# Nanobody mutations at the interface with an NAD-dependent epimerase

The target was an NAD-dependent epimerase from the Terrabacteria group.

Target sequence: MKIAIFGANGPTGRILTAQALDAGHVVTAVTRRPQDFPLRAPALSVVGADVYNSAEVDAIVAGQDAVLSTLGVPYSRRPINVYSAGTGNIMRAMDRHGVRRLVCVSSSAADTTAGPHGGFFFDKVLQPLVTSLLGRTLYADMRRMEAAVAASDLEWTIMRPSGLFETESVTDYKVAVDYLNGTFTSRADLADSMLRQLTSDEFVRKALAVATFAHKPSLIQLLAREASSKKAAPDRVPEAKSS

Starting nanobody, numbered sequentially along the chain: EVQLVESGGGVVQPGGSLRLSCAASGFKFKIYIDHWVRQAPGKGPEWVSSIGSRGTNVLYADSVKGRFTISRDNSKNTLYLQMNSLRPEDTALYYCARTKVDLDEGDVGLGLGFYSSQGTLVTVSS

Computed backbone of the complex, before any changes:
């Protein structure tokens, strides 16, 4: 397929681009810093664009078979609205050019009404400290994006990873519609899960939770999975404590 | 390339004090959270304390509040844990750890990197 990947020069976007090329796709990799992009291949075009620039987005989407979006929080001092505004520009371009298939990324943490994603350390220590360092309402923008995508007539799938981390390769990860009790998602597993949506219509107009379980946990991951740290008795997992 | 190296463990009597240090090297990112984690013999890991990379937003486990103080020296890229009024139940292997917060272009959500030291033994016994 001819696919456009937005946010291609981030850690997830680079993995996704490599996996897409290995699968035989023709890829347009979109990034604000094309000069820093590490991959070169005959089936790869690297294009510099700002996702906030509707004319640049329009030109990229024209003639594509599908759009994958791994847009991330910018390092710059720009407002945190990249998920809603950037995806909005992509969707308008897709509508104008008759491109129907969209796979984009939100987060399992964006839905505060969902069940637990981790234990005490993750919910009461790690997430609050991360949020304070960001200084913005990141998850509110992801919720705005989800609402706009869900309201469209596009053939969309929204991926909802948990905390992103690295694995060497794709694992035997799990997906579920709307919610999955999982704390971490490897970038390789997220990328693989996105590509699988290009060859299946099973999850068109669905949000998919994605989580990685089949790896040796780091010290911090073990702490964050307090409810799942008792592997010898998985059906007797202790309730998370509120402090 | 990237390393966290702890020091300052040892044997101390109940009521005594120790200061643990953790030197960080090879890290290029500016946004992270540092942690102290301990593991007592025969038990799983237990979170002790965390501090944000700017030296603000400090958190402690209830079991150590008022006795332990986490701090950083950013000029030396060193994390500290001052442990006072030590008890036998504080006996453990103490690790320093770092969670990288990835805000570089292109990561779709909250990208996290995880790093830990090898641990330093603290024994509190009479």
């Amino acid at each position: 397929m001819k696919i456009a990947i937005f946010g291609a020069n981030g850690p997830t976007g680079r993995i996704l681009t490599a996996q897409a090329l290995d699968a035989g796709h023709v890829v347009t990799a979109v990034t604000r810093r094309p000069q820093d992009f590490p991959l070169r291949a005959p089936a790869l075009s690297v294009v510099g664009a700002d996702v906030y620039n509707s004319a640049e987005v329009d030109a990229i989407v024209a003639g594509q078979d599908a759009v994958l979006s791994t847009l991330g929080v910018p390092y710059s001092r720009r407002p945190i609205n990249v998920y809603s505004a950037g995806t909005g520009n992509i969707m308008r371009a897709m509508d104008r050019h008759g491109v129907r298939r969209l796979v984009c990324v939100s987060s399992s943490a964006a839905d505060t009404t969902a069940g637990p994603h981790g234990g005490f350390f993750f919910d009461k220590v790690l997430q609050p400290l991360v949020t304070s360092l960001l200084g913005r309402t990141l998850y509110a923008d992801m919720r705005r994006m989800e609402a706009a995508v869900a309201a469209s007539d596009l053939e969309w799938t929204i991926m909802r990873p948990s905390g992103l981390f690295e694995t060497e390769s794709v694992t035997d990860y799990k997906v579920a519609v709307d919610y999955l009790n999982g704390t971490f998602t490897s970038r390789a597993d997220l990328a693989d899960s996105m590509l699988r949506q290009l060859t299946s219509d099973e999850f068109v107009r669905k949000a998919l939770a994605v989580a990685t379980f089949a790896h040796k946990p780091s010290l911090i991951q073990l702490l964050a999975r307090e409810a799942s740290s008792k592997k010898a008795a998985p059906d007797r997992v202790p309730e998370a404590k509120s402090s | 390339e990237v390393q966290l190296v702890e020091s300052g463990g040892g044997v101390v009597q109940p009521g005594g004090s120790l200061r643990l240090s953790c030197a960080a090297s090879g890290f290029k990112f500016k946004i992270y959270i540092d942690h102290w984690v301990r593991q007592a013999p025969g038990k799983g890991p237990e979170w002790v304390s965390s501090i944000g990379s700017r030296g603000t937003n400090v958190l402690y486990a209830d079991s150590v509040k008022g006795r332990f103080t986490i701090s950083r020296d950013n000029s030396k890229n060193t994390l500290y844990l001052q442990m006072n009024s030590l008890r036998p139940e504080d006996t453990a292997l103490y690790y320093c750890a770092r969670t990288k917060v990835d805000l570089d272009e292109g990561d779709v959500g909250l990208g996290l990197g995880f790093y830990s030291s090898q641990g330093t033994l603290v024994t509190v016994s009479s």

All structures and binding outcomes described here were predicted by computation, and none was measured in an assay.

## The nanobody's sheet and its CDR3 loop

The first mutant was Leu59Glu/Asp107Glu. In the starting design, which served as the reference, Leu59 lay against target Val125 and Leu129, while Asp107, in the long CDR3 loop, touched target Pro11, hydrogen-bonded to Thr12 and formed a salt bridge with Arg187. Once both mutations were in the sequence, predicted affinity was lower. Glu107 kept the aspartate's partners and added target Val73 and Leu164, whereas Glu59 moved over to target Phe120. Losing a leucine from a nonpolar patch was a plausible cause, although neither mutation was tested alone.

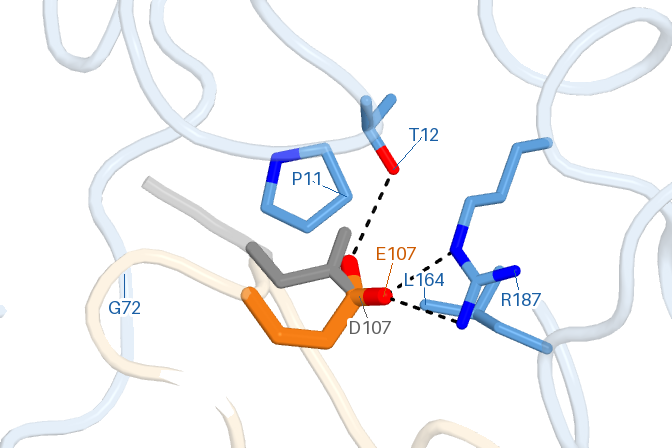
Asp107Glu near target Pro11, Thr12 and Arg187, with the old side chain in gray, the new one in orange and target residues in blue. Dashes in these pictures mark polar contacts in a single prediction; some don't hold up in repeat predictions, and the text doesn't count them.

Ser50Phe/Val108Ile enlarged two side chains. Ser50 had grazed target Phe121, Val125 and Leu129, and Val108 had rested on target Thr70 and Val105, with a backbone hydrogen bond to Tyr83. Predicted binding was severely impaired. No reliable pose emerged, so crowding at either site remained only a conjecture.

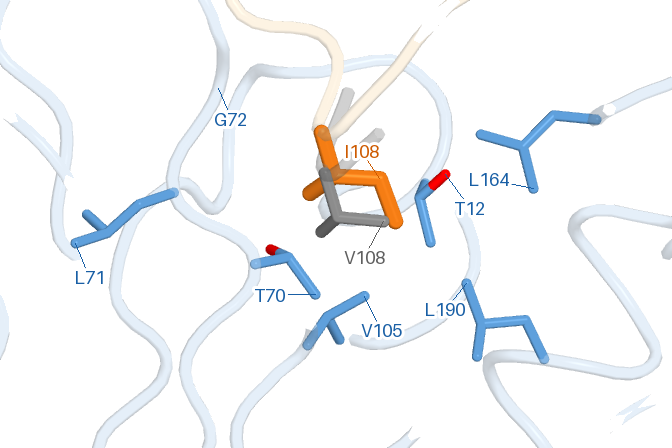
Val108Ile with target Thr70, Val105 and Leu164.

His35Ile replaced a histidine that touched target Phe121 and Ile220. The computed result was a large regression from the reference, and the binder could not be placed with confidence. Nonpolar character alone seemed insufficient here; the histidine's flat ring or polar nitrogens may have mattered.

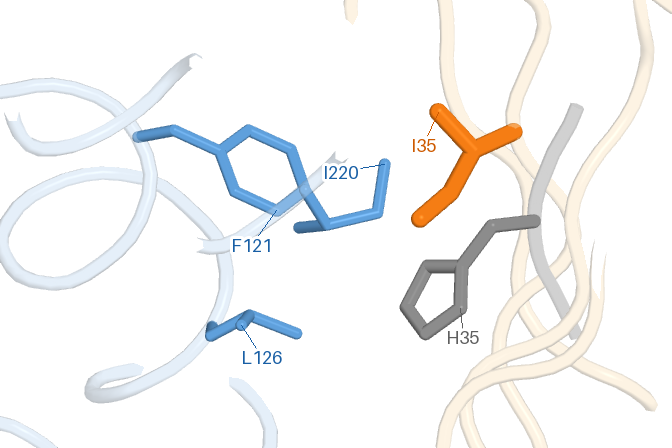
His35Ile with target Phe121, Leu126 and Ile220.

Gly109Ser added a small side chain where glycine had only brushed target Tyr83, Met142 and Leu164. As a result, predicted affinity was neither appreciably gained nor lost, and the reference was kept. Ser109 settled against target Leu164, while binder Pro45 parted from target Leu222. There appeared to be room for serine, but little reward.

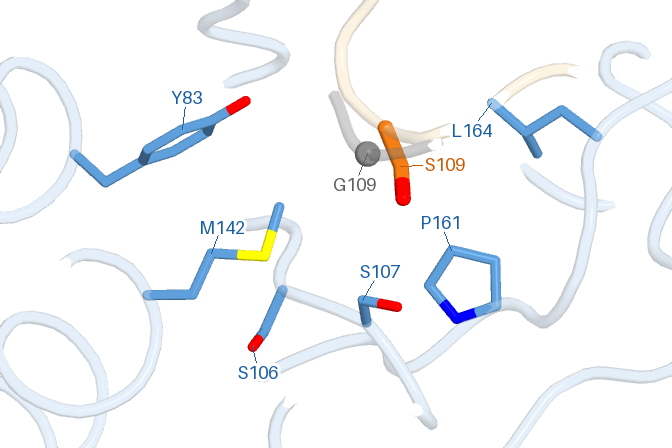
Gly109Ser with target Tyr83, Met142 and Leu164.

Asp107Ile removed the carboxylate that engaged target Thr12 and Arg187. The calculation suggested essentially unchanged binding, and the mutation was not retained. In a shifted pose, Ile107 met target Val105, Pro161 and Leu164, binder Glu105 took over the salt bridge to target Arg187, and binder Val108 left target Thr70 and Val105. The new interactions probably offset those surrendered.

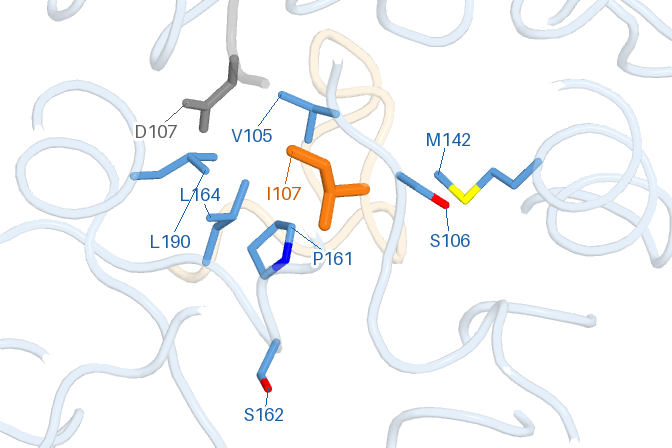
Asp107Ile with target Val105, Pro161 and Leu164, the old binder superimposed on the new pose.

Ser50Asp altered the serine at the fringe of target Phe121, Val125 and Leu129. Modelled against the target, this mutant showed a large loss in affinity. It gave no dependable pose, but burying a charge beside nonpolar residues would be costly, and the position may also have had little spare room.

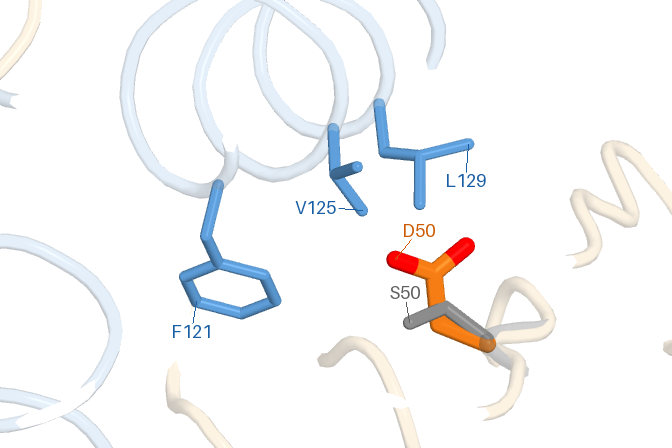
Ser50Asp superimposed on the earlier design's pose, with target Phe121, Val125 and Leu129.

Asn57Leu/Leu59Asp replaced an asparagine hydrogen-bonded to target Ser132 and the leucine covering target Val125 and Leu129. With the pair in place, expected affinity fell. The pose moved: Leu57 found no stable partner, Asp59 formed a salt bridge with target Lys230, and binder Ile33 and Trp47 lost hydrophobic contacts. The salt bridge apparently did not repay the lost packing and hydrogen bond, though the cost could not be assigned to either mutation.

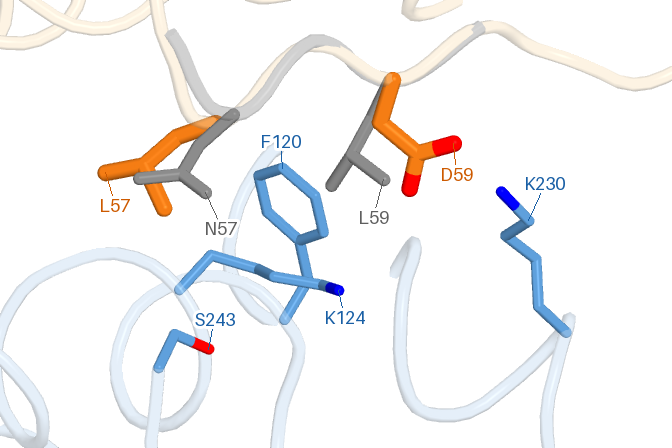
Asn57Leu/Leu59Asp with target Phe120, Lys124 and Lys230, the old binder superimposed on the new pose.

Asn57Glu/Val108Pro changed the same partner of target Ser132, along with the valine beside target Thr70 and Val105. Predicted binding was improved, and this mutant became the reference. Glu57 maintained the hydrogen bond to target Ser132, while Pro108 kept the valine's contacts, including the backbone bond to target Tyr83, and also reached Thr12. A compact proline may have steadied the loop in its bound shape, but its contribution was not separated from that of Glu57.

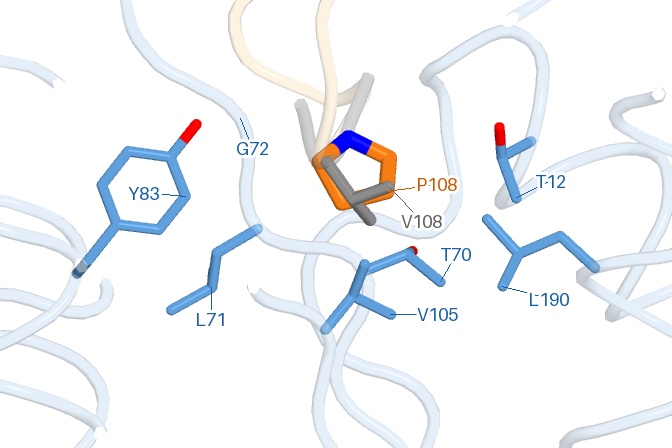
Val108Pro with target Thr12, Thr70, Tyr83 and Val105.

Leu110Pro replaced a leucine that now touched target Leu134 and shared a backbone hydrogen bond with target Leu164. The prediction was an improvement on the reference, so the mutation was carried forward. Pro110 preserved both interactions, and nearby, binder Val101 gained contact with target Val130 and binder Pro108 with target Leu164. Because proline restricts backbone rotation, it may have lowered the cost of ordering the loop on binding.

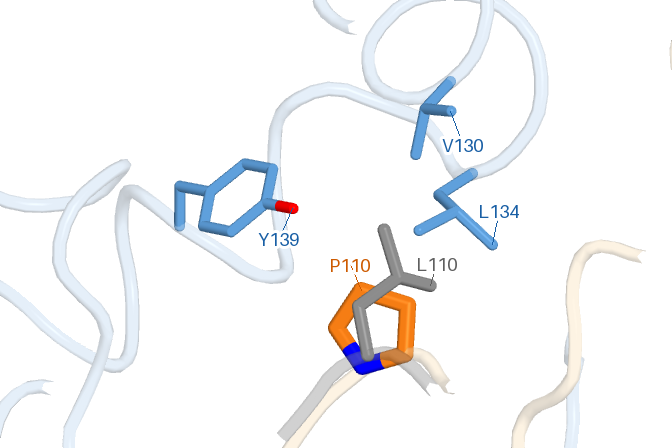
Leu110Pro with target Val130, Leu134 and Tyr139.

## CDR1, CDR3 and the target loop from Thr70 to Tyr75

In Ile31Pro/Pro108Tyr, the original CDR1 isoleucine had leaned on target Tyr75 and Leu133, and the proline on target Thr12, Thr70, Val105 and Leu164. As a result of the pair, predicted affinity was lost. Pro31 retained only target Leu133, while Tyr108 lay along target Leu71 to Pro74 without the backbone bond to Tyr83. The aromatic ring may have been too large for the proline's site, although either mutation could have contributed.

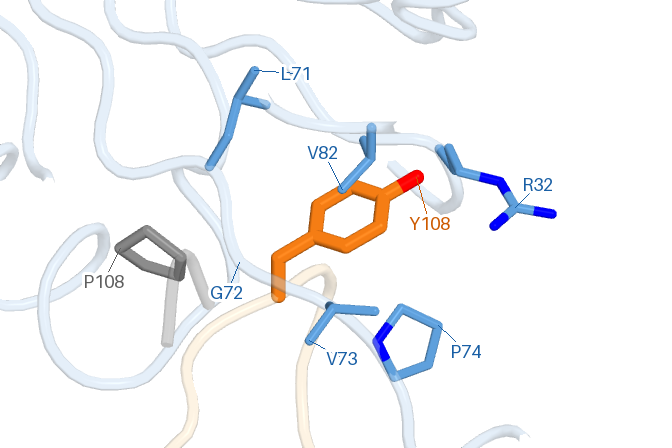
Pro108Tyr with target Leu71, Gly72, Val73 and Pro74, the old binder superimposed on the new pose.

Asp104Tyr exchanged an aspartate resting on target Pro11. Modelling suggested better binding, and the mutant became the reference. Tyr104 still touched Pro11 and made a backbone hydrogen bond with target Val73, while binder Gly106 made another with target Gly72. The aromatic ring probably suited the nonpolar proline better than a carboxylate did, and may have helped align the two backbones.

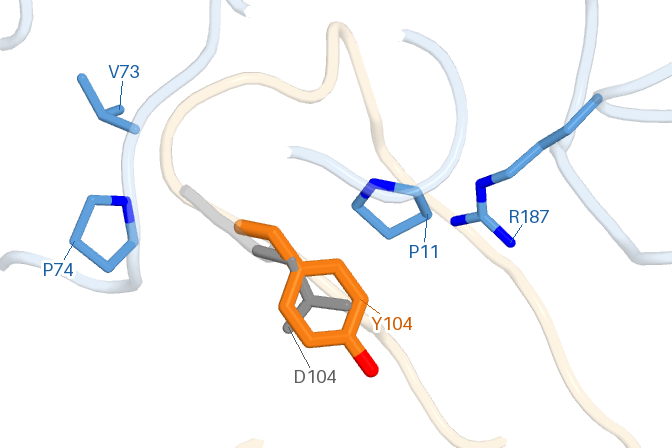
Asp104Tyr with target Pro11, Val73 and Pro74.

Ile31Asn put a polar residue in place of the isoleucine against target Tyr75 and Leu133. With this mutation, computed affinity was about the same, and the reference stood. Asn31 kept only Leu133, a target residue that binder Ser53 and Val101 now touched as binder Ile33 and Arg54 withdrew. These exchanges seemed to balance.

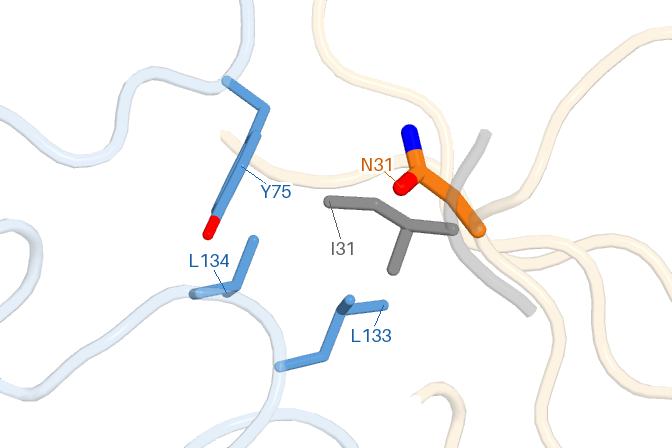
Ile31Asn with target Tyr75, Leu133 and Leu134.

Pro108Tyr was then made alone, replacing the proline seated on target Thr70 and Val105 and hydrogen-bonded to Tyr83. Modelled binding was greatly impaired. Tyr108 reached target Tyr83, Val105, Ser106, Ser107, Met142 and Pro161, but its backbone bond disappeared, as did that between binder Gly106 and target Gly72. Binder Leu103 also left target Pro74 and Leu138. The bulky ring apparently won its contacts at the expense of the surrounding loop.

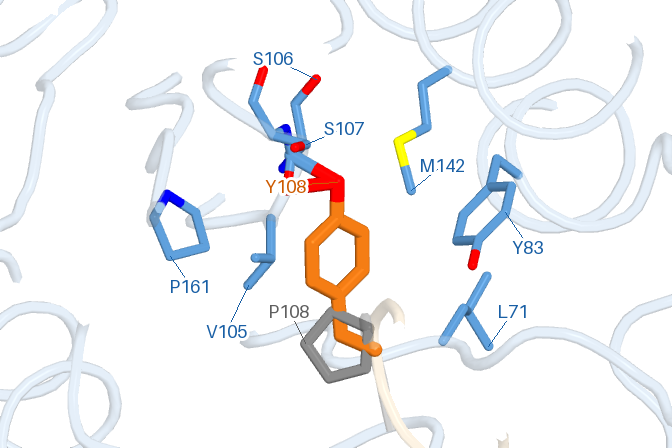
Pro108Tyr with target Tyr83, Val105, Met142 and Pro161.

Gly106Asp added a side chain to the glycine whose backbone paired with target Gly72. The prediction showed no real change from the reference, which was retained. Asp106 kept that bond and touched target Gly7, and binder Glu105 gained a salt bridge with target Arg33. The intact backbone pairing may explain the tolerance, but the extra contacts brought no evident benefit.

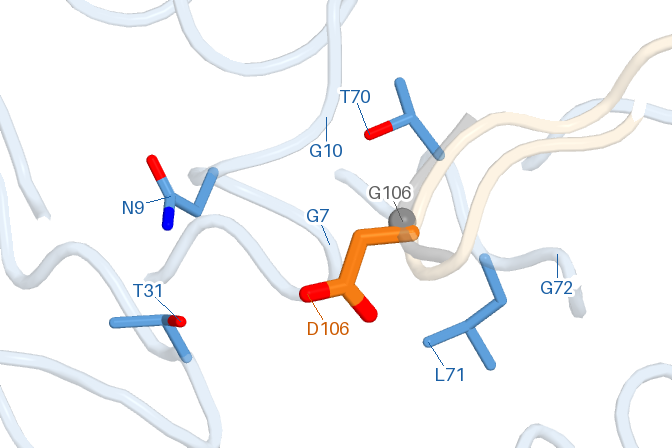
Gly106Asp with target Gly7, Thr70 and Gly72.

Ile31Leu substituted an isomer for the isoleucine touching target Tyr75 and Leu133. In consequence, little predicted affinity was gained or lost, and isoleucine stayed. Leu31 contacted only target Tyr75, whereas Asn31 had contacted only target Leu133, suggesting that neither contact was individually essential.

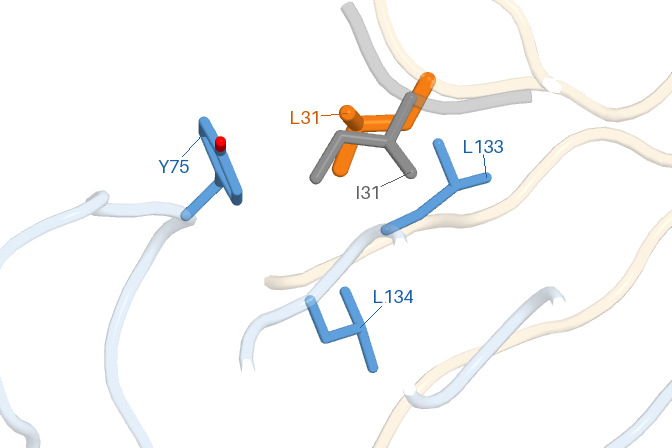
Ile31Leu with target Tyr75, Leu133 and Leu134.

Pro108Met placed a long, flexible side chain where proline met target Thr70, Val105 and Tyr83. Evaluated against the target, the mutant showed a large loss in predicted affinity. Met108 still touched target Thr70 and Val105, but the backbone bonds to target Tyr83 and Gly72 were gone. The same bonds had been lost with Pro108Tyr alone, which implied that a compact residue here allowed the loop backbone to seat properly.

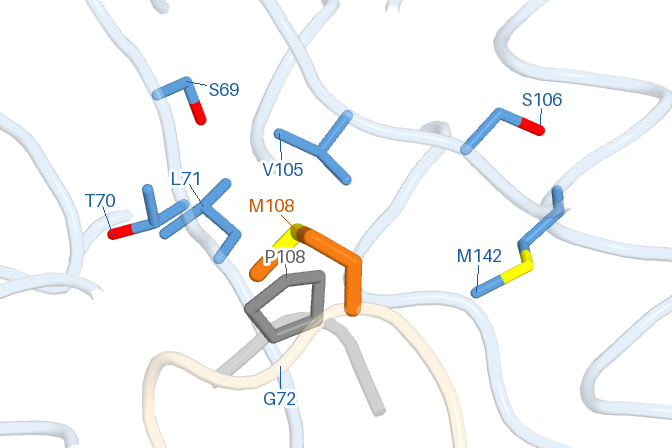
Pro108Met with target Thr70, Gly72 and Val105.

Glu105Gly removed a binder side chain that formed a salt bridge with target Arg32 and lay against Pro74. Once glycine was present, predicted affinity was lower. The pose shifted, Gly105 merely skimmed target Gly10 and Pro11, and binder Ile31 and Leu103 lost some of their packing. Both the missing salt bridge and greater backbone freedom could have contributed.

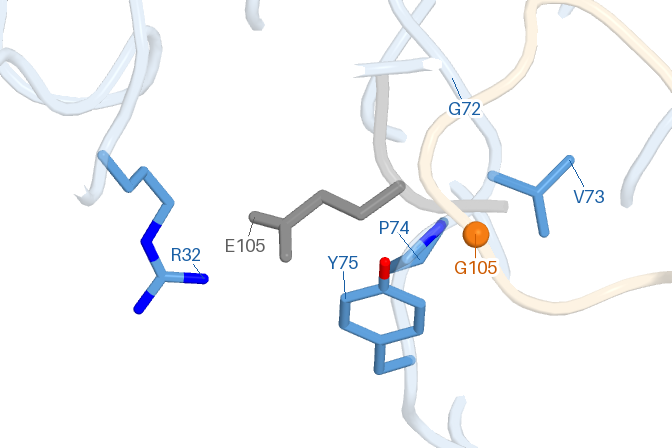
Glu105Gly with target Arg32, Pro74 and Tyr75.

## The interface as a whole

The best design carried Asn57Glu/Asp104Tyr/Val108Pro/Leu110Pro. It was predicted to bind far better than the starting nanobody, with a confidently modelled interface.

Final sequence: EVQLVESGGGVVQPGGSLRLSCAASGFKFKIYIDHWVRQAPGKGPEWVSSIGSRGTEVLYADSVKGRFTISRDNSKNTLYLQMNSLRPEDTALYYCARTKVDLYEGDPGPGLGFYSSQGTLVTVSS

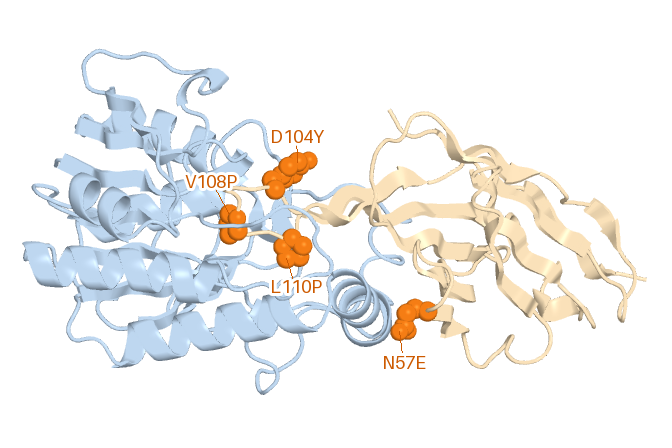
The final complex, with the target in pale blue, the binder in pale orange and side chains that differ from the start as orange spheres.

The predictions favored a CDR3 whose backbone hydrogen-bonded to target Thr70, Gly72, Val73, Tyr83 and Leu164. Within that binder loop, they favored tyrosine at 104 against target Pro11, glutamate at 105 beside target Arg32, a compact residue such as proline at 108, and proline at 110. Binder Asp107 engaged target Thr12 and Arg187, although isoleucine had served about equally well in the starting design.

The other main contact surface was the target's largely hydrophobic helical stretch from Phe120 to Leu134, covered by binder Ile33, His35, Trp47, Leu59, Val101 and Leu103. Here the models favored keeping His35 and the small Ser50 and, on the weaker evidence of paired mutations, a hydrogen-bonding residue at 57 and a nonpolar one at 59. Binder Leu112 and Phe114, never varied, added packing on target Phe184. Asparagine or leucine at 31, aspartate at 106 and serine at 109 were tolerated.

The predictions disfavored tyrosine or methionine at 108, glycine at 105, isoleucine at 35, and acidic residues at 50 and probably 59. Overall, they rewarded side chains that preserved the loop's backbone hydrogen bonds above those that simply touched more of the target.